Nanobody mutations at the surface of a NodB homology domain

The surface covered by the nanobody comprised a helix, the loop following it and a stretch near the C-terminus of the target, a NodB homology domain-containing protein from Actinomycetota. All structures and binding effects were computed, not measured, and may be mistaken.

Target sequence: MPSPCDRAVALTFDDGPHPVWTPRVLAALQSCDASATFFVHAAQAERHVRLVEKILHGGHEIGLHCWRHLRHGRHSAAVIEADTNRALEALGGVGVHPCWWRVPWGQLGPSTPRIARTRGLRVIGWDLDTHDWRGDRAVTMLEHVTPGLRPGAIVLMHDGLGPGARRTLCGETVRLLAPLVRALRERGCEPTTVSAALRCCPT

Starting nanobody sequence: QLQLVESGGGLVQAGGSLRLSCTASGSTDLMGWFRQGPGKEREFVASILVGSGSTYYVDSVKGRFTISRDNAKNTLYLQMNSLKSEDTAVYYCAAIPAGSRGRLWHWGKGTRVTVSS

Predicted structure:
């Protein structure tokens, strides 16, 4: 039997924790026995310590998203560095020490690699974008991403309403999870964290 | 393979107390208790993050149950006080092995708790 790491697919969520939607995402993951990585806004994590604990107690991984949702290419190294320091300070205050960084908009600036390296962060993108931020129905999102589901894939979703959201609710993301996990397992893949997916299938 | 062995279940009268134990064969990052009552689905009860010692409880047991861990014995405990008939269930120890890439729950075989009126 192949190990879960051999067939891992990373489920990831940006822009949380959100007091309404993060608990619903967590409940859906629990119901289908899946784990995931949550790239959090550190300010929201600081405001919602109980939600951070709930994520950790669910067996999930927490990564860094940001303090502010800054495009790294549009700001000086000093601004990005200060934002990152503040974010890590806030996460440390709630007991979180991330190793993965998904930068806002997926947009690296010239200083991003150095800032990450000096803080023990590894920058991560995604392979499959559900486009859940634009209000698509769960069935449409599932059809869109299913052809690309394969070991080592990183799937982008959102458990919050970030600056680019064109929807006001995350209900279709919640509805997507059970059929997505089923589709993965039908392909012999296991829905899990970035750390699991990349350690089994390094890129 | 991580092994989890529960003990401490039994018959107890309402208002009474029991302490459940679970010994893990290896290092863990997260440990917890789930339960399954008659005709019900398995539900979360409590968990502890091994590194920080942070605990989390379902609302229905807050103030009555205490989760704790003895690091030297690699043993998880659930102290259950003020027991009610609705606490009757099979209690399962669960854990995520340290450094697990899959981050999947490993399950014990369970220990039965019966609360009589």
């Amino acid at each position: 039997m192949p190990s879960p790491c051999d067939r891992a697919v990373a489920l990831t969520f940006d822009d949380g924790p959100h007091p309404v939607w993060t608990p619903r995402v967590l409940a859906a993951l629990q119901s289908c026995d899946a784990s995931a990585t949550f790239f959090v806004h550190a300010a929201q994590a600081e405001r919602h310590v109980r939600l951070v604990e709930k994520i950790l107690h669910g067996g999930h991984e927490i990564g860094l998203h940001c303090w502010r949702h800054l495009r790294h290419g549009r700001h000086s190294a000093a601004v990005i560095e200060a934002d990152t320091n503040r974010a890590l300070e806030a996460l440390g205050g709630v007991g979180v020490h991330p190793c993965w960084w998904r930068v806002p908009w997926g947009q690296l600036g010239p200083s991003t690699p150095r800032i990450a390296r000096t803080r023990g962060l590894r920058v991560i993108g995604w392979d499959l974008d559900t486009h859940d931020w634009r209000g698509d129905r769960a069935v449409t999102m599932l059809e869109h991403v299913t052809p690309g589901l394969r070991p080592g894939a990183i799937v982008l979703m959102h458990d919050g309403l970030g600056p680019g959201a064109r929807r006001t609710l995350c209900g279709e993301t919640v509805r997507l999870l059970a059929p997505l996990v089923r589709a993965l397992r039908e392909r012999g893949c296991e829905p899990t964290t970035v750390s699991a997916a990349l350690r089994c299938c390094p890129t | 393979q991580l092994q989890l062995v529960e003990s401490g279940g039994g018959l107890v009268q309402a208002g009474g107390s029991l302490r459940l134990s679970c010994t893990a064969s290896g290092s863990t990052d997260l440990m917890g208790w789930f339960r399954q009552g008659p005709g019900k689905e398995r539900e979360f009860v409590a968990s502890i993050l091994v590194g920080s010692g942070s605990t989390y409880y379902v609302d229905s047991v807050k103030g009555r149950f205490t989760i704790s861990r003895d690091n030297a014995k690699n043993t998880l405990y659930l102290q259950m006080n003020s027991l009610k008939s609705e606490d009757t269930a099979v209690y399962y120890c669960a854990a995520i092995p340290a450094g697990s890439r899959g981050r999947l729950w490993h399950w014990g075989k369970g220990t039965r708790v019966t609360v009589s009126s």

Residues were numbered sequentially along each chain, without an antibody numbering scheme. In the starting model, binder residues L30, S47, L49, S54 and Y56 gathered around target H57, while R101 to L104, in the binder's third complementarity-determining region (CDR3), lay mainly against the target's terminal segments. Each step introduced one mutation into the current lead, the best design up to that point.

With G102N in place in CDR3, predicted binding rose. The glycine had made a backbone hydrogen bond to target T192, whereas the asparagine rested against A196 in a target helix. The added side chain may have supplied useful packing or restrained a flexible loop. This variant became the current lead.

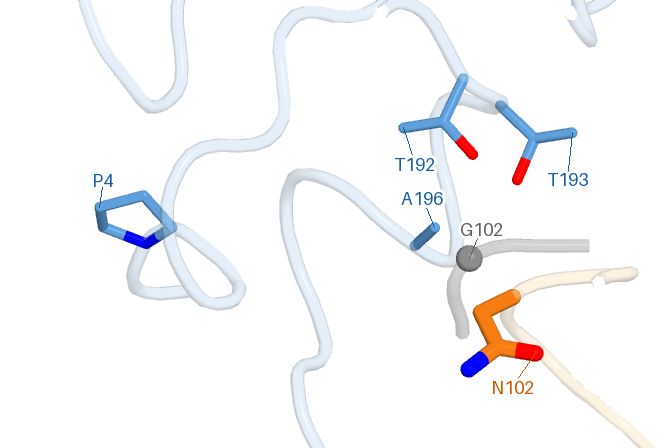
G102N near target P4, T192, T193 and A196, with the old residue in gray, the new side chain in orange and target residues in blue. Throughout, dashed lines are the polar contacts of just the one model drawn; a bond that most other predictions lack is treated as absent in the text.

When R103N was put into the binder, predicted affinity fell sharply. The arginine had only grazed target L56, G59, H60 and T193, yet the asparagine variant could not be placed reliably on the target. Such light contacts did not explain so large a loss, although the arginine's reach may have mattered. R103 was retained.

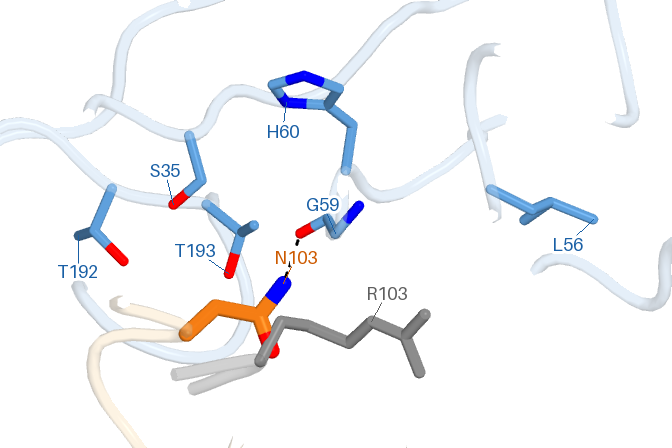
R103N with target S35, L56, G59, H60, T192 and T193.

The outcome of Y56T was a large predicted destabilization of the complex. The binder's tyrosine had lain against target K54 and H57, and with threonine no dependable binding arrangement emerged. A short, partly polar side chain probably offered too little nonpolar surface to this helix, and the mutation was dropped.

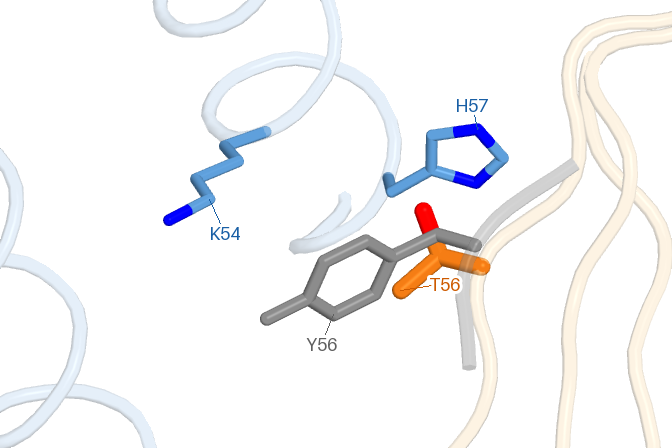
Y56T beside target K54 and H57.

As a variant of the current lead, L49N was predicted to be a far weaker binder. The leucine had nestled against E53, L56 and H57 on the target helix, while the variant had no well-defined position. Asparagine is close to leucine in size, suggesting that a polar amide was a poor substitute in this packed site. Leucine stayed.

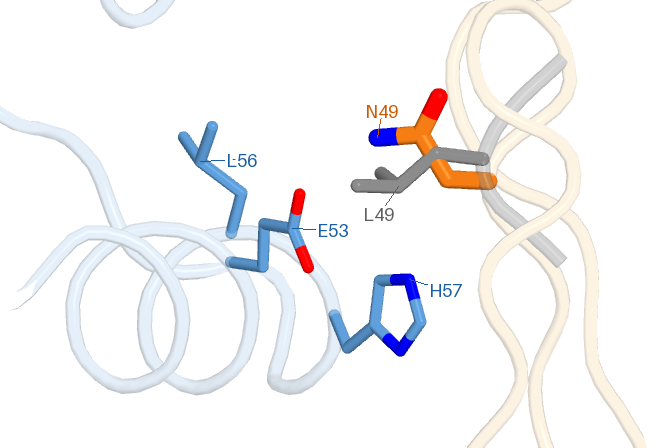
L49N with target E53, L56 and H57.

Modelled binding by the L49Y variant trailed far behind that of the current lead. The leucine's packing against target E53, L56 and H57 gave way to an uncertain complex. Tyrosine offers ample surface, but its long, rigid ring may not have fitted the available space. It was not carried forward.

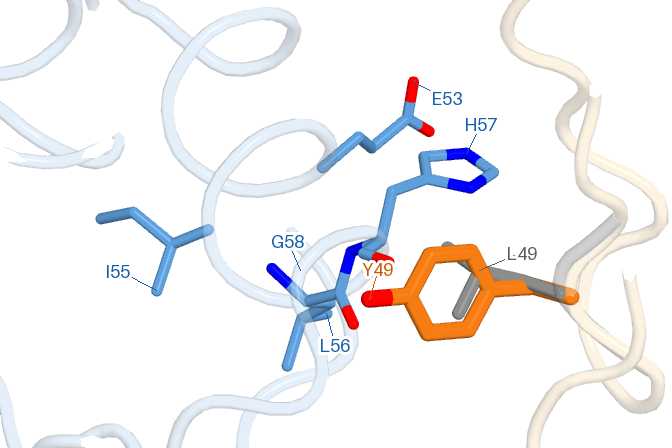
L49Y laid onto the earlier design's pose, with target E53, I55, L56, H57 and G58.

Scoring S47I suggested much poorer binding to the target. The binder's serine had formed a hydrogen bond to target H57, and the isoleucine variant yielded no trustworthy placement. The mutation both removed a hydroxyl and added branched bulk, so either change could have been responsible. Serine was kept.

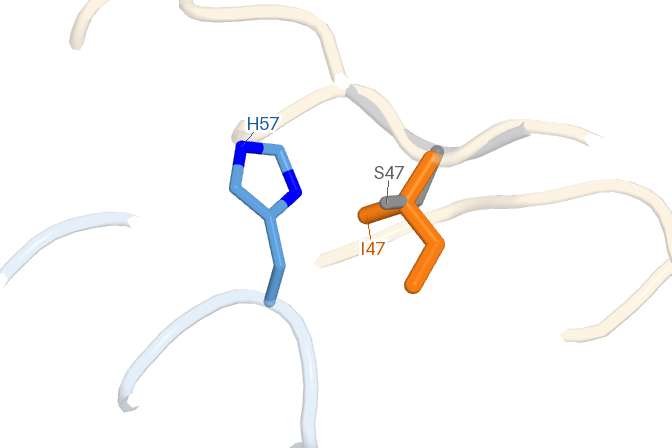
S47I superimposed on the earlier design's pose, beside target H57.

With S47Y in place, computed binding fell steeply. Again, a serine hydrogen-bonded to target H57 was replaced and no convincing complex was found. Tyrosine carries its hydroxyl much farther from the backbone, so the two substitutions together suggested a need for a small side chain. The current lead was unchanged.

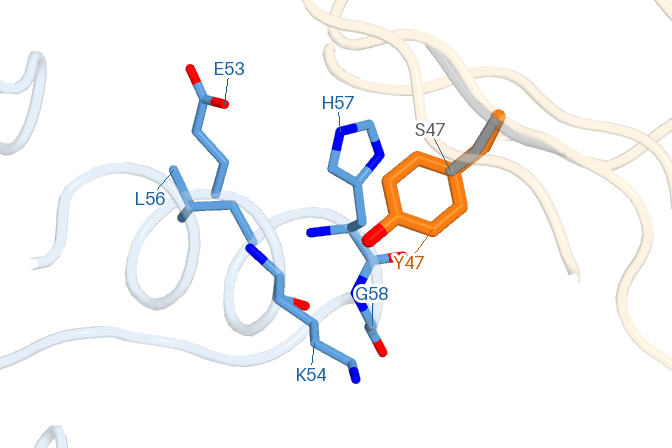
S47Y laid onto the earlier design's pose, with target E53, K54, L56, H57 and G58.

When L104A was introduced into CDR3, predicted affinity for the target rose. Neither the current lead's leucine nor the alanine made a persistent target contact, but neighbouring binder residue R103 gained packing against target G59. The benefit was plausibly indirect, with the smaller side chain letting the loop settle differently. L104A joined G102N in the current lead.

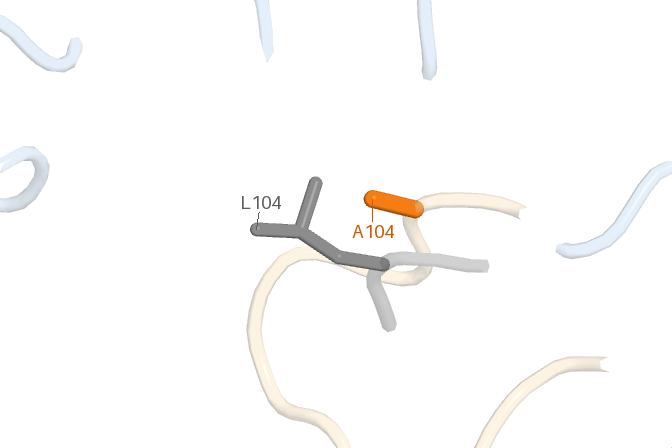
L104A, with no target residue close enough to be drawn.

Y56I was predicted to stabilize the complex. The tyrosine had touched target R50, K54 and H57, whereas isoleucine touched only H57; elsewhere, binder R101 gained packing against target A196, C200 and C201. Isoleucine and threonine both branch near the backbone, so their opposite outcomes suggested that sufficient nonpolar surface mattered here and that an aromatic ring was dispensable. The mutation was carried forward.

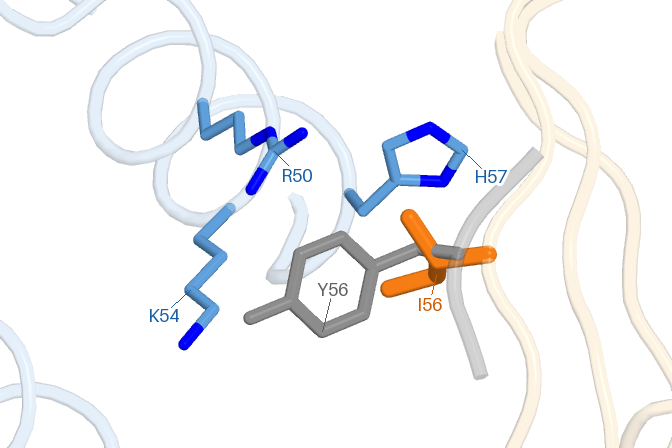
Y56I with target R50, K54 and H57.

As a variant of the current lead, the reversion A104L was a weaker binder in the prediction. Unlike alanine, the leucine reached target P4, and binder L49 gained contact with target E53. However, binder R101 lost its packing against target A196, and binder N102 lost a backbone hydrogen bond to target S35. The seating of CDR3 apparently outweighed the added contacts, and alanine remained.

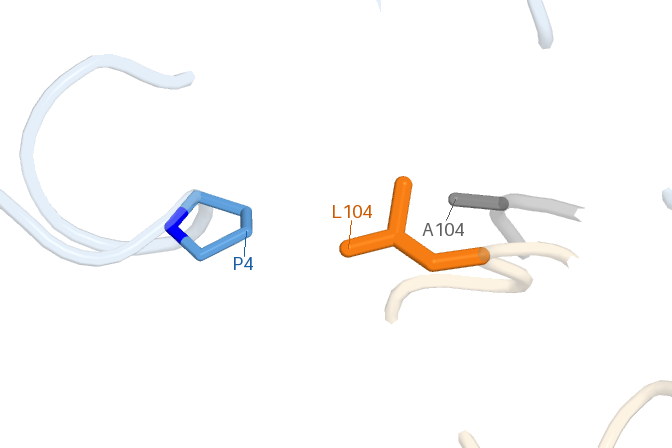
A104L beside target P4.

Predicted binding by the W105R variant surpassed that of the current lead. The CDR3 tryptophan had merely brushed target H57, whereas arginine formed a hydrogen bond to its backbone. A long, flexible donor probably suited the carbonyl available near the end of this helix. Binder R101 lost contact with target C201, but the variant became the current lead.

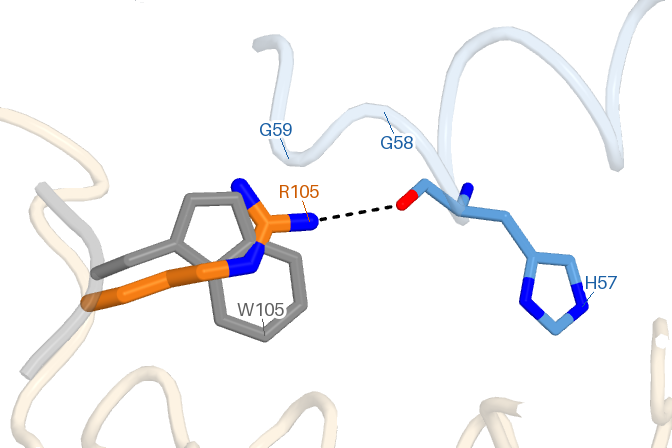
W105R with target H57, G58 and G59.

Evaluation of A98L suggested essentially unchanged binding in the model. Neither alanine nor leucine at this CDR3 position engaged the target consistently, so the extra nonpolar bulk presumably had nothing to pack against across the interface. The current lead kept its alanine.

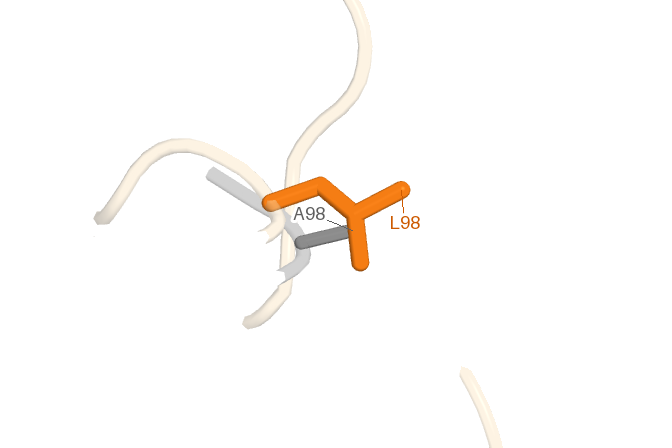
A98L, with no target residue near enough to be shown.

With S54N in place, predicted binding dropped markedly. The binder's serine had hydrogen-bonded to target E53 and H57, packed against E53 and also bonded to H57 through its backbone. The asparagine variant could not be positioned with confidence. Although an amide can form hydrogen bonds, its greater length probably disrupted this close arrangement, and serine was retained.

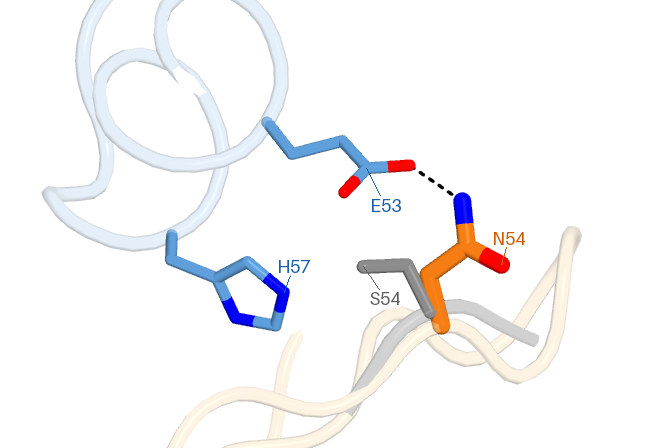
S54N beside target E53 and H57.

When R101S was put into the binder, computed affinity fell. Serine preserved the backbone hydrogen bond to target T193 and the packing against S195 and A196, but lost the contact with target R199. The long arginine side chain thus seemed to provide useful packing despite meeting another positive residue. R101 stayed.

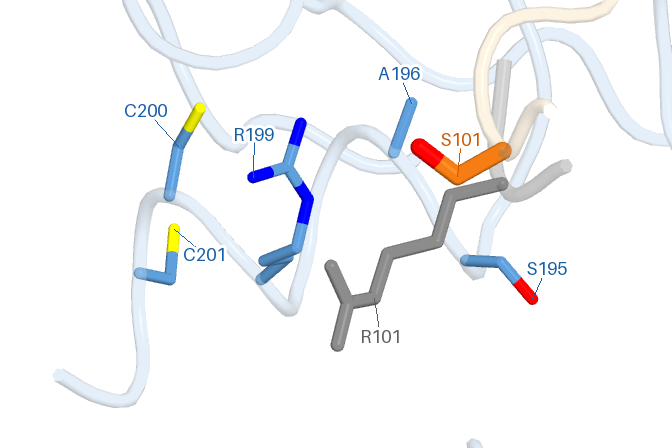
R101S with target S195, A196, R199, C200 and C201.

The predicted outcome of L49F was a much less stable complex. The leucine had sat against target L56 and H57, and no reliable arrangement was obtained with phenylalanine. Because this ring lacks tyrosine's hydroxyl, the shared result pointed to aromatic size or shape as the difficulty. The mutation was set aside.

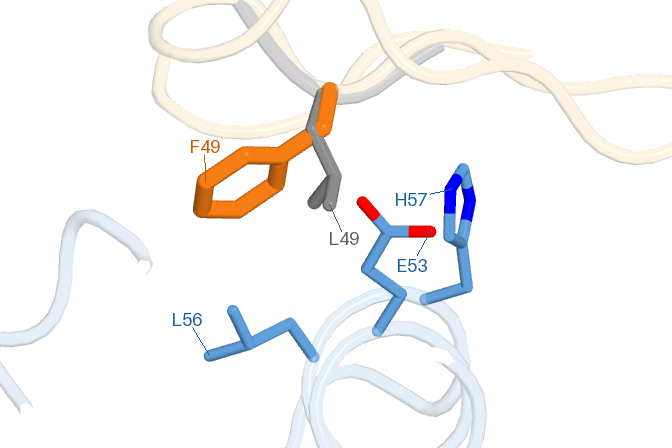
L49F superimposed on the earlier design's pose, with target E53, L56 and H57.

As a variant of the current lead, L49A was expected to bind far more weakly. Alanine removed most of the side chain that had met target L56 and H57, leaving the binder's placement unresolved. Taken with the polar and aromatic replacements, this implied that the site required both the nonpolar character and the dimensions of leucine, which was kept.

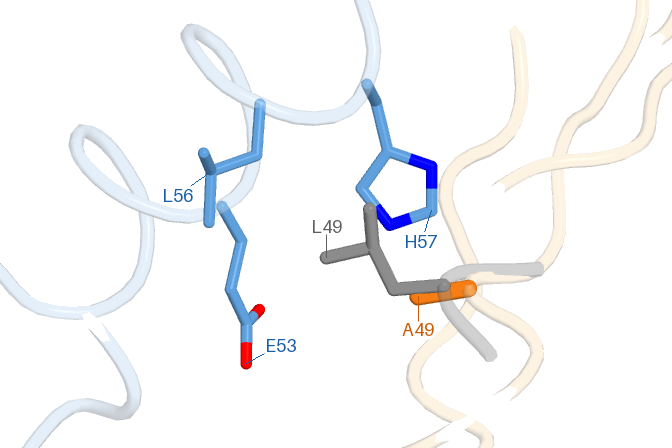
L49A with target E53, L56 and H57.

Computed binding by the R103I variant fell far short of that of the current lead. Arginine had packed against target G59 and T193, while isoleucine kept only T193. Binder R101 also lost contact with target A196, and binder N102 lost its backbone hydrogen bonds to target S35 and T192. As with asparagine, a shorter side chain may have been unable to hold the loop in position. Arginine was retained.

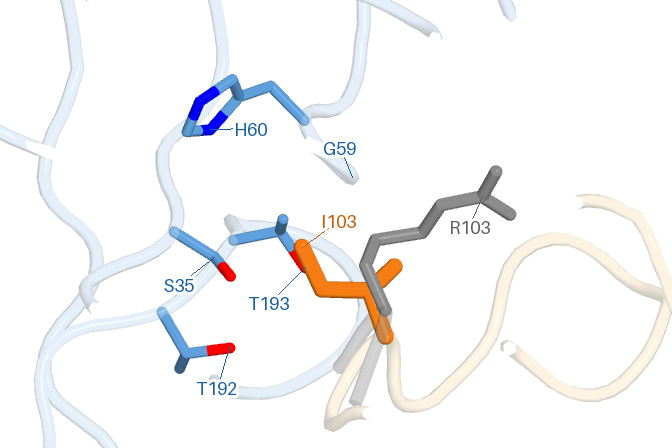
R103I with target S35, G59, H60, T192 and T193.

The best design overall carried G102N, L104A, Y56I and W105R. It was predicted to bind far better than the starting nanobody, and its interface was modelled with confidence.

Final nanobody sequence: QLQLVESGGGLVQAGGSLRLSCTASGSTDLMGWFRQGPGKEREFVASILVGSGSTIYVDSVKGRFTISRDNAKNTLYLQMNSLKSEDTAVYYCAAIPAGSRNRARHWGKGTRVTVSS

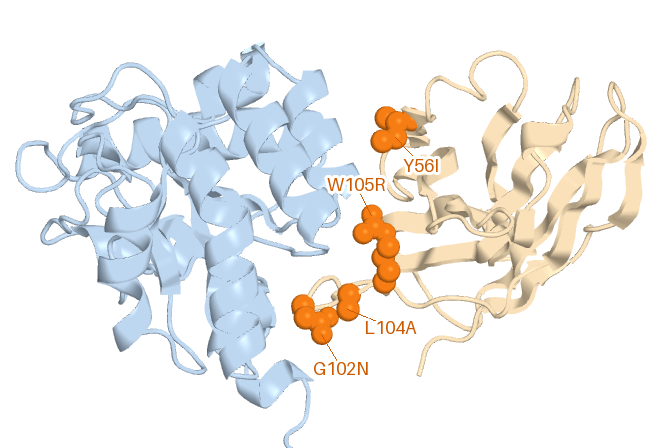
The whole final complex, with the target in pale blue, the binder in pale orange and the side chains that differ from the start as orange spheres.

The predictions favored a binder that enclosed target H57 with small hydrogen-bonding residues and aliphatic packing. On the binder, this meant serines at 47 and 54, leucine at 49 and isoleucine at 56, with arginine at 105 reaching the histidine's backbone. Binder L30 and I96 also touched target H57 and G59, respectively, but were not varied. Along CDR3, the predictions favored long arginine side chains at 101, against target S195, A196 and R199, and at 103, against target G59 and T193. Between them, asparagine was preferred to glycine at 102, where the backbone bonded to target S35 and T192.

The changes to avoid, on the same computed evidence, were enlarging either serine, making position 49 polar, aromatic or much smaller, placing a short polar residue at 56, and shortening R101 or R103. Extra nonpolar bulk brought no benefit at 98 and was disfavored at 104, where a small side chain appeared to help the rest of the loop meet the target.